# Reading a Helical Binder against an IrrE N-terminal-like Domain

The target is the IrrE N-terminal-like domain-containing protein from *Flavonifractor* sp. An10. The binder is a 70-residue minibinder built largely from three helices.

Target sequence: MQVVANIERRYLGIFDALVVKTDVLEEGTVATYEDATNRITIDIGHLEEDSPEEILNSVAHECYHAYQHVLVDLYLDSSEEYRSLQVFNTAREYLDEYSDYADGGSTEQEFMEYYFQTVEITARAYADDAVGEYFTRIDAYLAASDNEETE

Starting binder sequence: RNSPGFSEDQRRSVIALTLLKMLRKVRRERIGDPGESARLIEELRELIFDADRTGIVDPARYESLKRRVL

The predicted pose of the binder on its target:
Amino acid sequence: MQVVANIERRYLGIFDALVVKTDVLEEGTVATYEDATNRITIDIGHLEEDSPEEILNSVAHECYHAYQHVLVDLYLDSSEEYRSLQVFNTAREYLDEYSDYADGGSTEQEFMEYYFQTVEITARAYADDAVGEYFTRIDAYLAASDNEETE
Amino acid sequence: RNSPGFSEDQRRSVIALTLLKMLRKVRRERIGDPGESARLIEELRELIFDADRTGIVDPARYESLKRRVL
Repeated sequence: MQVVANIERRYLGIFDALVVKTDVLEEGTVATYEDATNRITIDIGHLEEDSPEEILNSVAHECYHAYQHVLVDLYLDSSEEYRSLQVFNTAREYLDEYSDYADGGSTEQEFMEYYFQTVEITARAYADDAVGEYFTRIDAYLAASDNEETE
Repeated sequence: RNSPGFSEDQRRSVIALTLLKMLRKVRRERIGDPGESARLIEELRELIFDADRTGIVDPARYESLKRRVL
């Protein structure tokens, strides 16, 4: 888990270390990112019961939330001259969603509000790409090893 | 990430973001004497707007600025 967080923070331009820890989270919650502490927490049940692919997906997902918070923070700290930069195209949308964040809840409607927020859509897309690449590289390595048995 | 298509736009975004973080650091921490800080701010501004307009940054200038700001 910590290796994935280190890889992803470098790809995302996050200078500060992302510390990954495990803890007991609320039922239905598999991972969290805390902006104030720059820490990722993985639920112990998720770690014990779910596949390595799903766990690494959760870590990469929370890394993207770290990126979203850094982007918003820089946007808020930037003068008007810089706020028109293309890097900030999504910053206003992330800022607005995090100001009124839908946590999910117990109903299907509350879950759908959470699930279709742009901050969650983009984090899922990023994590799926990252994990897909991890296993593509592992599979390529294993195929190359099998082909190199001669001599 | 080396994922197809989508990842190149994310990579360009990260370069711009890194330059903006360096600019913020120079402004907040006043790296070096005031004259050096002013030169760094000007170099960073130029590179930020060039990178945003073209999507391209000179790797040598980028790495040089990283070393000077760090």

Every structure and every binding outcome described here is computed; none has been measured.

In the starting model, the binder's first helix supplies most of the interface. Its apolar side chains, including Leu17, Leu20 and Leu23, lie against target residues such as Tyr67, Leu71, Leu74, Tyr82 and Phe88. Binder Lys21 reaches the target loop at Gly13 and Phe15. Around this core, binder arginines 1, 24, 28 and 45 pair with acidic target residues. The second helix adds Ile48, Phe49 and Asp52 near target Tyr82, Leu85 and Gln86. This design is the first current lead.

## 1. Arg27→Lys and Ile56→Val

Binder Arg27, on the first helix, only grazes target Tyr82; Ile56, in a loop, has no lasting target contact. The paired mutations are predicted to be harmless, with no clear gain, and the current lead stays. Lys27 keeps the same light touch and Val56 remains uninvolved. Both swaps preserve the side chain's character, charged or apolar, which probably explains the small effect.

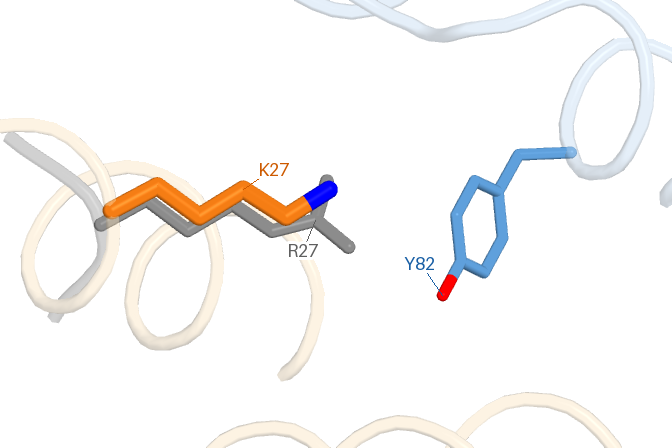
Arg27→Lys beside target Tyr82, with the old side chain gray, the new one orange and the target blue. The close-ups each come from a single predicted structure, whose polar contacts are dashed; the description keeps to bonds found in a majority of the models.

## 2. Asn2→Tyr and Arg45→Tyr

Asn2, in the binder's leading loop, brushes target Glu133. Arg45, on the second helix, forms a salt bridge with target Glu81. The variant is expected to be a weaker binder, so the current lead is kept. The model gives no dependable placement for either tyrosine. Losing the positive charge opposite Glu81 is a plausible contributor, though the two mutations are not separated.

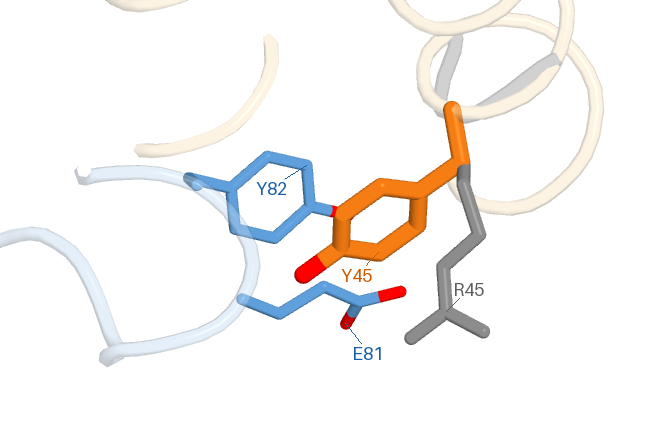
Arg45→Tyr near target Glu81 and Tyr82, with the variant laid onto the earlier design's pose.

## 3. Phe6→Tyr and Thr18→Ile

Binder Phe6, in the leading loop, lightly touches target Asp129, while Thr18, on the first helix, rests against target Phe15. Together, the mutations bring a predicted gain, and the variant becomes the current lead. Tyr6 now packs against target Tyr126; Ile18 covers both Gly13 and Phe15. Greater apolar contact from isoleucine may help, but the pair shares the credit.

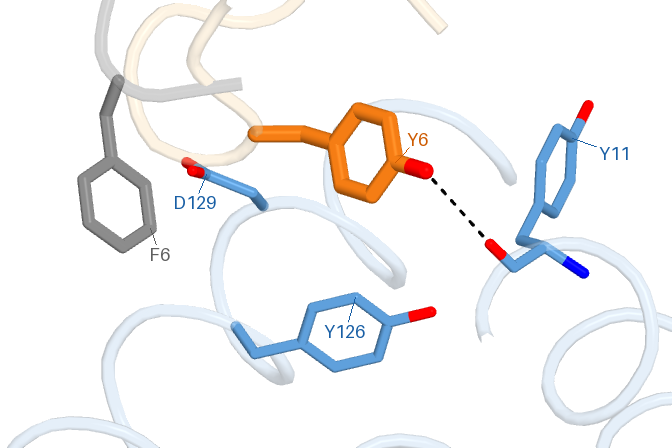
Phe6→Tyr near target Tyr11, Tyr126 and Asp129, with the old binder laid onto the new pose.

## 4. Leu23→Tyr and Leu70→Val

Leu23, on the binder's first helix, packs against target Tyr82, and Leu70, near the end of the chain, against target Phe15. This variant is disfavored by the calculation, and the current lead remains. Neither replacement has a reliable modelled position, so the contacts cannot explain the loss or divide it between the two sites.

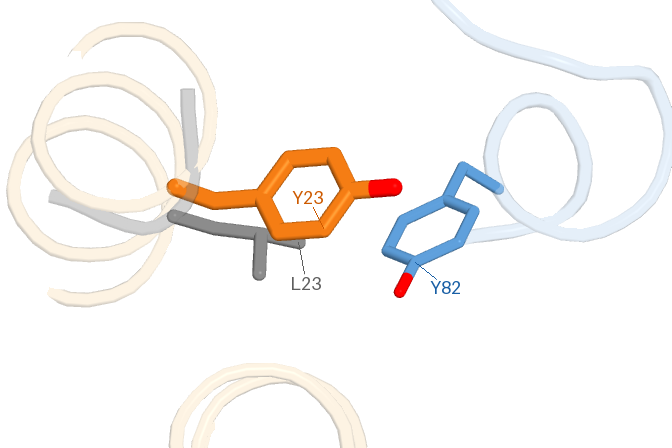
Leu23→Tyr beside target Tyr82.

## 5. Tyr6→Pro and Lys21→Gln

Tyr6 packs against target Tyr126. Lys21, on the first helix, hydrogen-bonds to the backbone of target Gly13 and lies against Phe15, Val70 and Leu74. The calculation favors the double mutation, which becomes the current lead. Pro6 makes no steady contact, but Gln21 keeps the old contacts and adds a hydrogen bond to the backbone of Phe15. That uncharged polar group may suit the loop better, even though binder Arg24 loses its salt bridge with target Asp73.

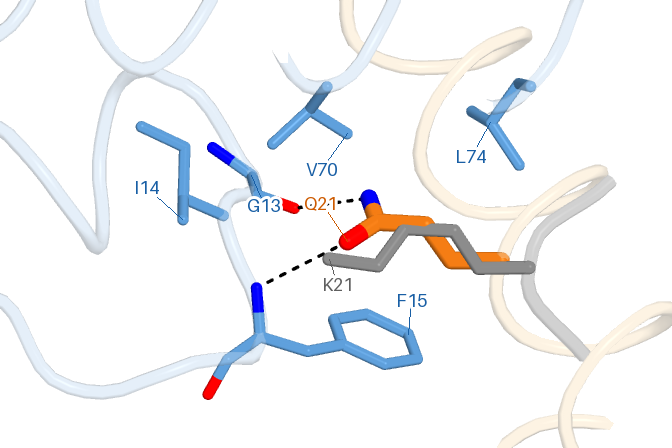
Lys21→Gln among target Gly13, Ile14, Phe15, Val70 and Leu74.

## 6. Ser13→His and Ala16→Met

On the first helix, binder Ser13 lightly touches target Tyr67 and Val87, and Ala16 packs against Val87. The result is neither a clear predicted gain nor a loss, so the current lead does not change. His13 now hydrogen-bonds to Tyr67 and packs on Val87; Met16 still meets Val87. Elsewhere, binder Gln10 loses hydrogen bonds to target Tyr64 and Tyr67, which may offset the new contacts.

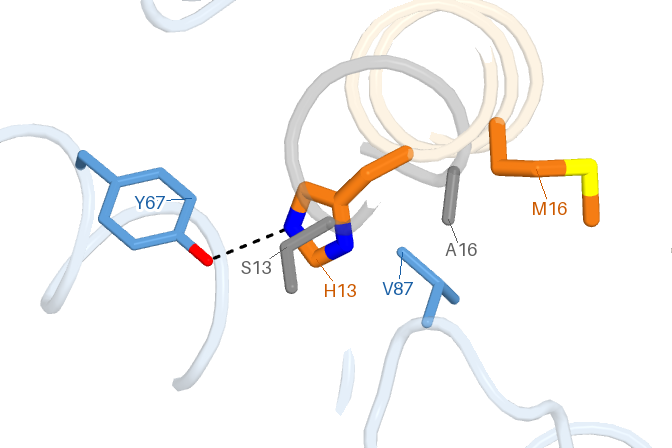
Ser13→His and Ala16→Met near target Tyr67 and Val87.

## 7. Ser13→Val and Ile18→Leu

The current lead still has Ser13 lightly touching target Tyr67 and Val87, with Ile18 packed on Gly13 and Phe15. The new pair is predicted to be harmful and is not carried forward. Val13 and Leu18 reproduce those direct contacts, so they do not explain the result. Binder Gln10 again loses its hydrogen bonds to Tyr64 and Tyr67, and Val14 leaves target Leu12.

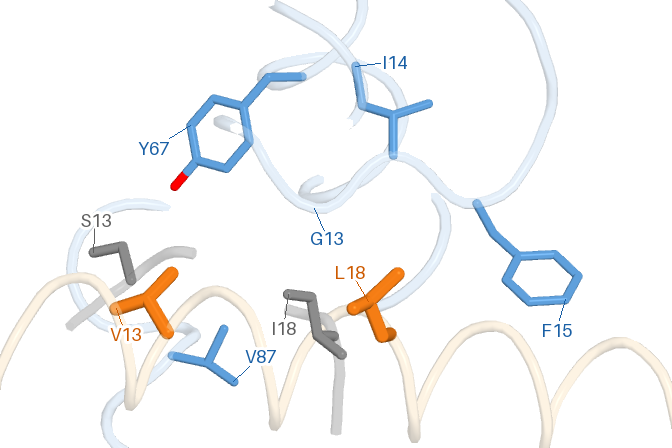
Ser13→Val and Ile18→Leu near target Gly13, Ile14, Phe15, Tyr67 and Val87.

## 8. Ser13→His, Ser37→Arg and Ala51→Phe

Ser13 has the same light contacts as before. Ser37 and Ala51, both on the binder's second helix, have no steady target contact. This triple variant is expected to be a stronger binder and becomes the current lead. His13 packs on target Val87, while Arg37 and Phe51 stay clear of the target. The larger, aromatic histidine may contribute, but the combination does not isolate it.

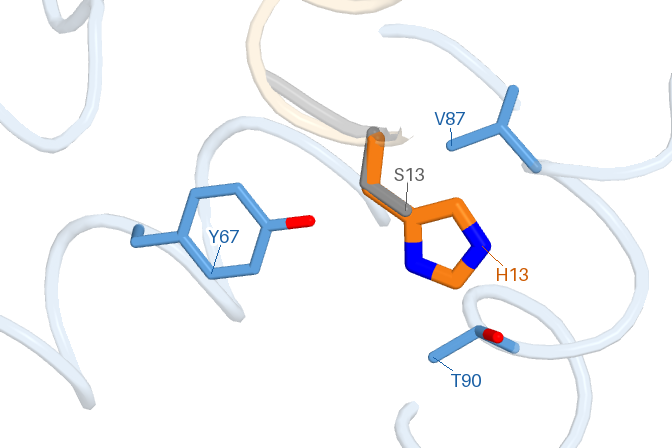
Ser13→His near target Tyr67, Val87 and Thr90.

## 9. Arg11→Gln and Ala16→Met

Binder Arg11 brushes target Tyr11, and Ala16 packs against Val87. The combination carries a predicted loss, leaving the current lead in place. Gln11 has no steady contact, whereas Met16 still packs on Val87. Binder Arg24 also gives up its salt bridge with target Asp77; that lost charge pairing may matter more than the light contact at position 11.

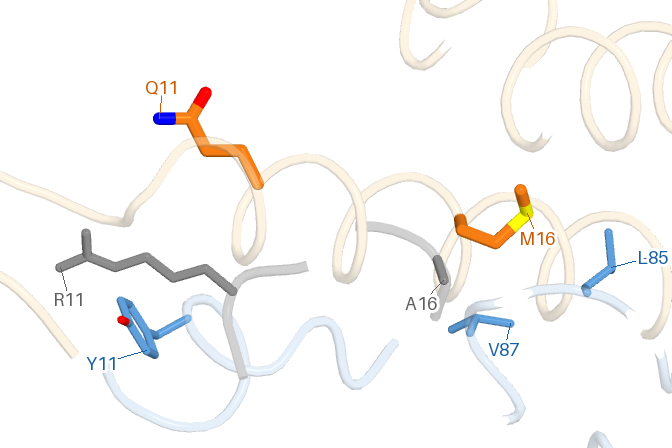
Arg11→Gln and Ala16→Met near target Tyr11, Leu85 and Val87.

## 10. Arg27→Tyr and Phe49→Val

Arg27 skims target Tyr82. Phe49, on the second helix, packs against Glu81, Tyr82 and Leu85. The calculation strongly disfavors this variant, and the current lead survives. Tyr27 loses its slight contact, and Val49 retains only Tyr82. Nearby binder residues Leu20 and Ile48 lose contact with Leu85, and Leu23 with Tyr82. Valine's smaller apolar surface probably contributes to the thinner packing.

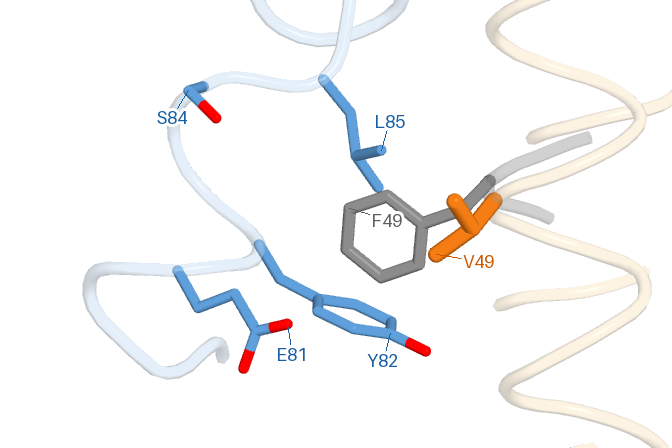
Phe49→Val near target Glu81, Tyr82, Ser84 and Leu85.

## 11. Ala16→Pro and Arg28→Gln

Ala16 sits within the first helix against target Val87; farther along, Arg28 forms a salt bridge with Asp77. Making both changes is predicted to be harmful, so neither enters the current lead. Pro16 still packs on Val87, but Gln28 only grazes Asp77. Replacing a positive side chain with a neutral one removes that salt bridge, a likely part of the loss.

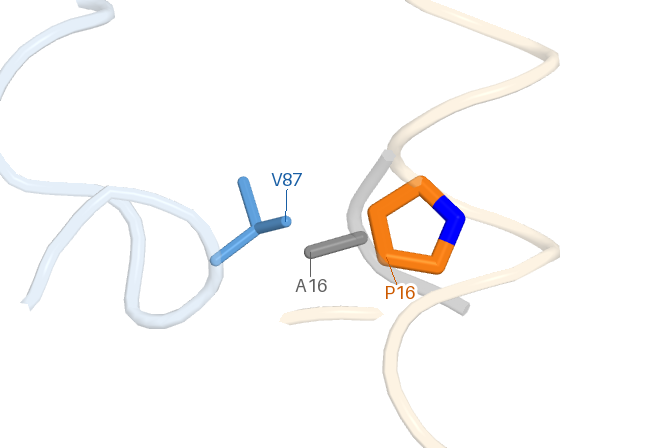
Ala16→Pro beside target Val87.

## 12. Arg12→Ala, Ala16→Met and Arg27→Lys

All three sites are on the binder's first helix. Arg12 lightly touches target Gln86, Ala16 packs on Val87, and Arg27 brushes Tyr82. The triple variant is expected to be a weaker binder; the current lead holds. Ala12 loses its slight contact, while Met16 and Lys27 keep theirs. These small differences do not account for the result.

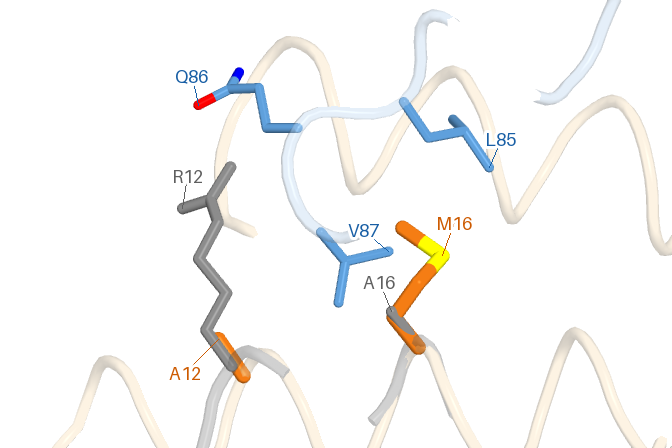
Arg12→Ala and Ala16→Met near target Leu85, Gln86 and Val87.

## 13. Leu17→Arg, Gln21→Ile and Met22→Ile

Leu17 packs among target Tyr67, Val70, Leu71 and Leu74. Gln21 hydrogen-bonds to the backbone of Gly13 and Phe15, and Met22 packs on Phe15. A large predicted loss follows, and the current lead is retained. Arg17 gains a hydrogen bond to the backbone of Leu12, but Ile21 loses both of Gln21's, and Ile22 no longer meets Phe15. Charge in an apolar patch and lost polarity at the loop are likely, unseparated causes.

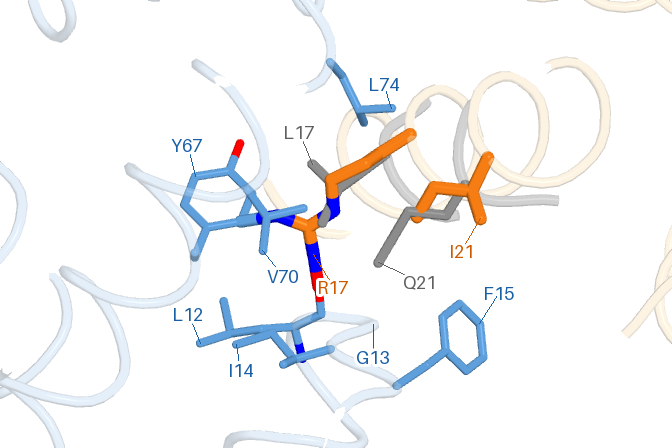
Leu17→Arg and Gln21→Ile near target Leu12, Gly13, Ile14, Phe15, Tyr67, Val70 and Leu74.

## 14. Ser7→Tyr and Ala16→Trp

Ser7, in the binder's leading loop, lightly touches target Asp129; Ala16 packs on Val87. The calculation places this variant far below the current lead, which is kept. Tyr7 packs on Asp129 and hydrogen-bonds to the backbone of Ala130, while Trp16 reaches Gln86 and Val87. More contact does not help here. Tryptophan's bulk may disturb its surroundings, as binder Leu20 loses target Leu85.

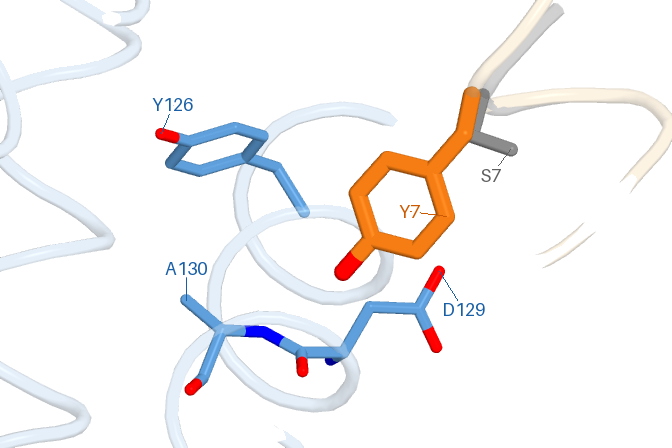
Ser7→Tyr near target Tyr126, Asp129 and Ala130.

## 15. Gln10→Tyr and Gln21→Val

Binder Gln10 hydrogen-bonds to and packs against target Tyr64 and Tyr67. Gln21 holds the Gly13 and Phe15 backbone while packing on Phe15, Val70 and Leu74. The pair is predicted to be severely harmful, so the current lead stands. Tyr10 packs on Tyr64 and Tyr126 without the hydrogen bonds; Val21 keeps only Phe15 and Leu74. Loss of polar side chains at both sites is a reasonable explanation.

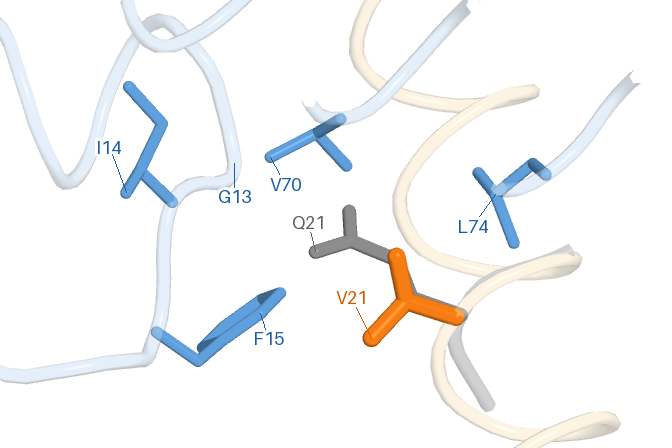
Gln21→Val near target Gly13, Ile14, Phe15, Val70 and Leu74.

## 16. Met22→Val and Asp52→Glu

Met22 packs on target Phe15. On the second helix, Asp52 packs on Leu85 and Gln86 and hydrogen-bonds with Gln86 through both its side chain and its backbone. The variant brings a predicted gain and becomes the current lead. Val22 keeps Phe15; Glu52 hydrogen-bonds to the backbone of both Gln86 and Val87. Glutamate's longer acidic side chain may help it reach both, though Met22→Val is not ruled out as a contributor.

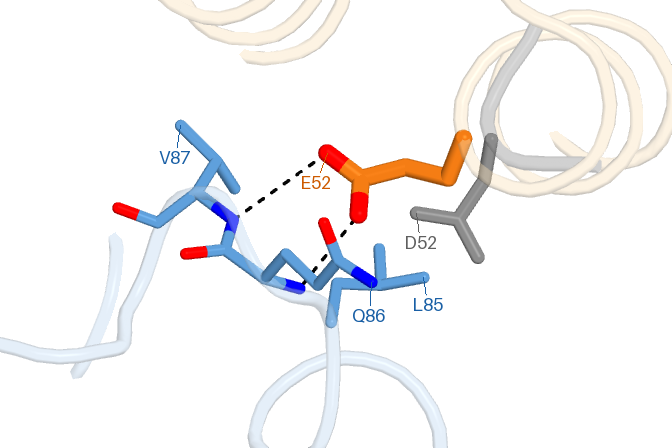
Asp52→Glu near target Leu85, Gln86 and Val87, with the old binder laid onto the new pose.

## 17. Leu17→Ile and Gln21→Lys

Leu17 now packs on target Gly13, Tyr67, Leu74 and Val87, while Gln21 retains its two backbone hydrogen bonds. This variant is expected to be a much weaker binder, and the current lead is unchanged. Ile17 keeps only Tyr67 and Leu74. Lys21 keeps the bond to Gly13 but loses the one to Phe15, along with packing on Val70. Reduced contact at both positions plausibly contributes.

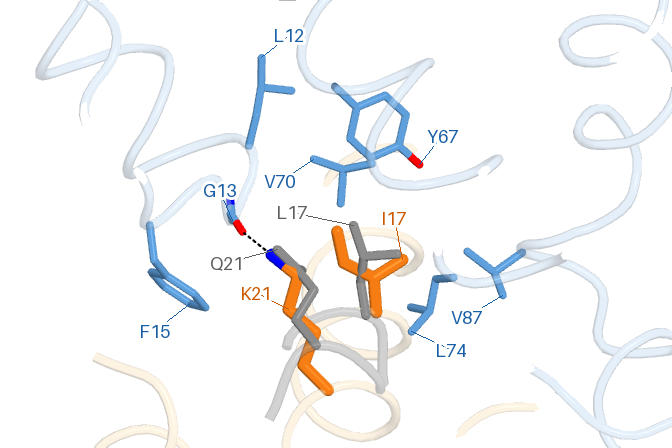
Leu17→Ile and Gln21→Lys near target Leu12, Gly13, Phe15, Tyr67, Val70, Leu74 and Val87.

## 18. Gln21→Glu and Lys25→His

Gln21 bridges the backbone of target Gly13 and Phe15. One helical turn on, Lys25 packs on Phe15 and forms a salt bridge with Asp16. Together, these mutations produce a large predicted loss; the current lead is not replaced. No trustworthy arrangement of the new side chains emerges. Since histidine is often uncharged, a weaker attraction to Asp16 is one possible cause.

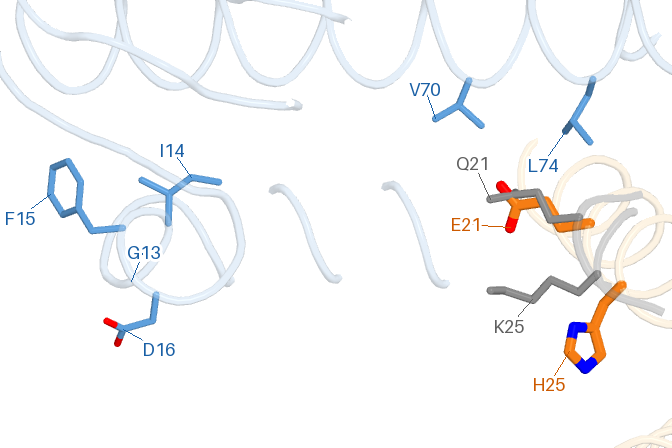
Gln21→Glu and Lys25→His near target Gly13, Ile14, Phe15, Asp16, Val70 and Leu74.

## 19. Ile18→Leu and Arg27→Glu

Ile18 packs on target Gly13 and Phe15, and Arg27 grazes Tyr82. The calculation disfavors this pair by a wide margin, so the current lead is again retained. Leu18 preserves its contacts, but Glu27 has none that last. Binder Lys25 loses its salt bridge with Asp16, and Val69 leaves Phe15. Reversing the charge at position 27 may be unfavorable near the acidic target residues Asp77 and Glu81.

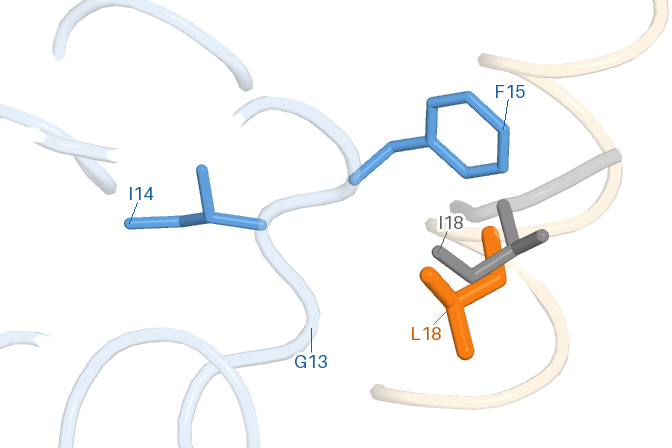
Ile18→Leu near target Gly13, Ile14 and Phe15.

## The overall best design

The best design is the lead established by Met22→Val and Asp52→Glu. It carries a large predicted gain over the starting binder.

Final binder sequence: RNSPGPSEDQRRHVIALILLQVLRKVRRERIGDPGERARLIEELRELIFDFERTGIVDPARYESLKRRVL

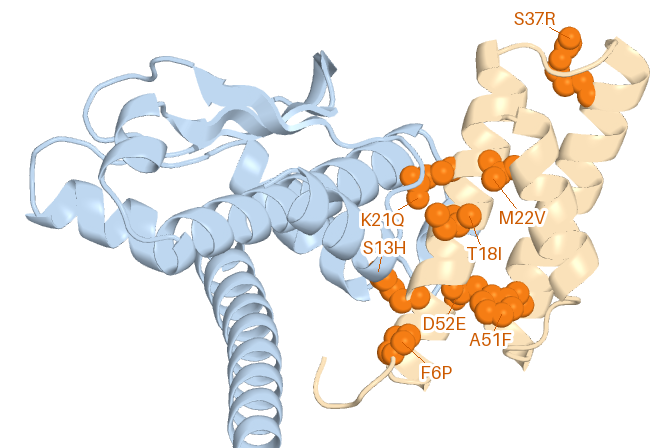
The whole final complex, with the target pale blue, the binder pale orange and side chains that differ from the start shown as orange spheres.

## What this target wants from a binder

The predictions favor a first helix that places apolar side chains against the target while keeping a polar one at its loop. Leucine at binder position 17 suits the patch around target Tyr67 and Leu74; variants with arginine or isoleucine there fare much worse, though always alongside other mutations. Position 21 favors glutamine, which holds the backbone of Gly13 and Phe15. Lysine, isoleucine, valine and glutamate all appear there in losing variants.

Isoleucine at position 18 is a sensible choice beside Phe15: it arrives in a gain, and leucine appears in two losses despite similar contacts. Small alanine is the safer choice at position 16. Methionine is neutral in one combination and part of two losses, while proline and tryptophan occur only in losses.

Positive side chains suit the acidic rim: Lys25 faces Asp16, Arg28 faces Asp77 and Arg45 faces Glu81. Variants that remove these charges do worse, although none tests a charge alone. On the second helix, Phe49 offers broad packing around Tyr82 and Leu85, and Glu52 reaches the backbone of Gln86 and Val87.

Histidine at 13 and valine at 22 are compatible with predicted gains, but their separate effects remain unknown. Above all, the predictions caution against judging a mutation by added contact alone: bulky residues can gain neighbors and still accompany a large loss.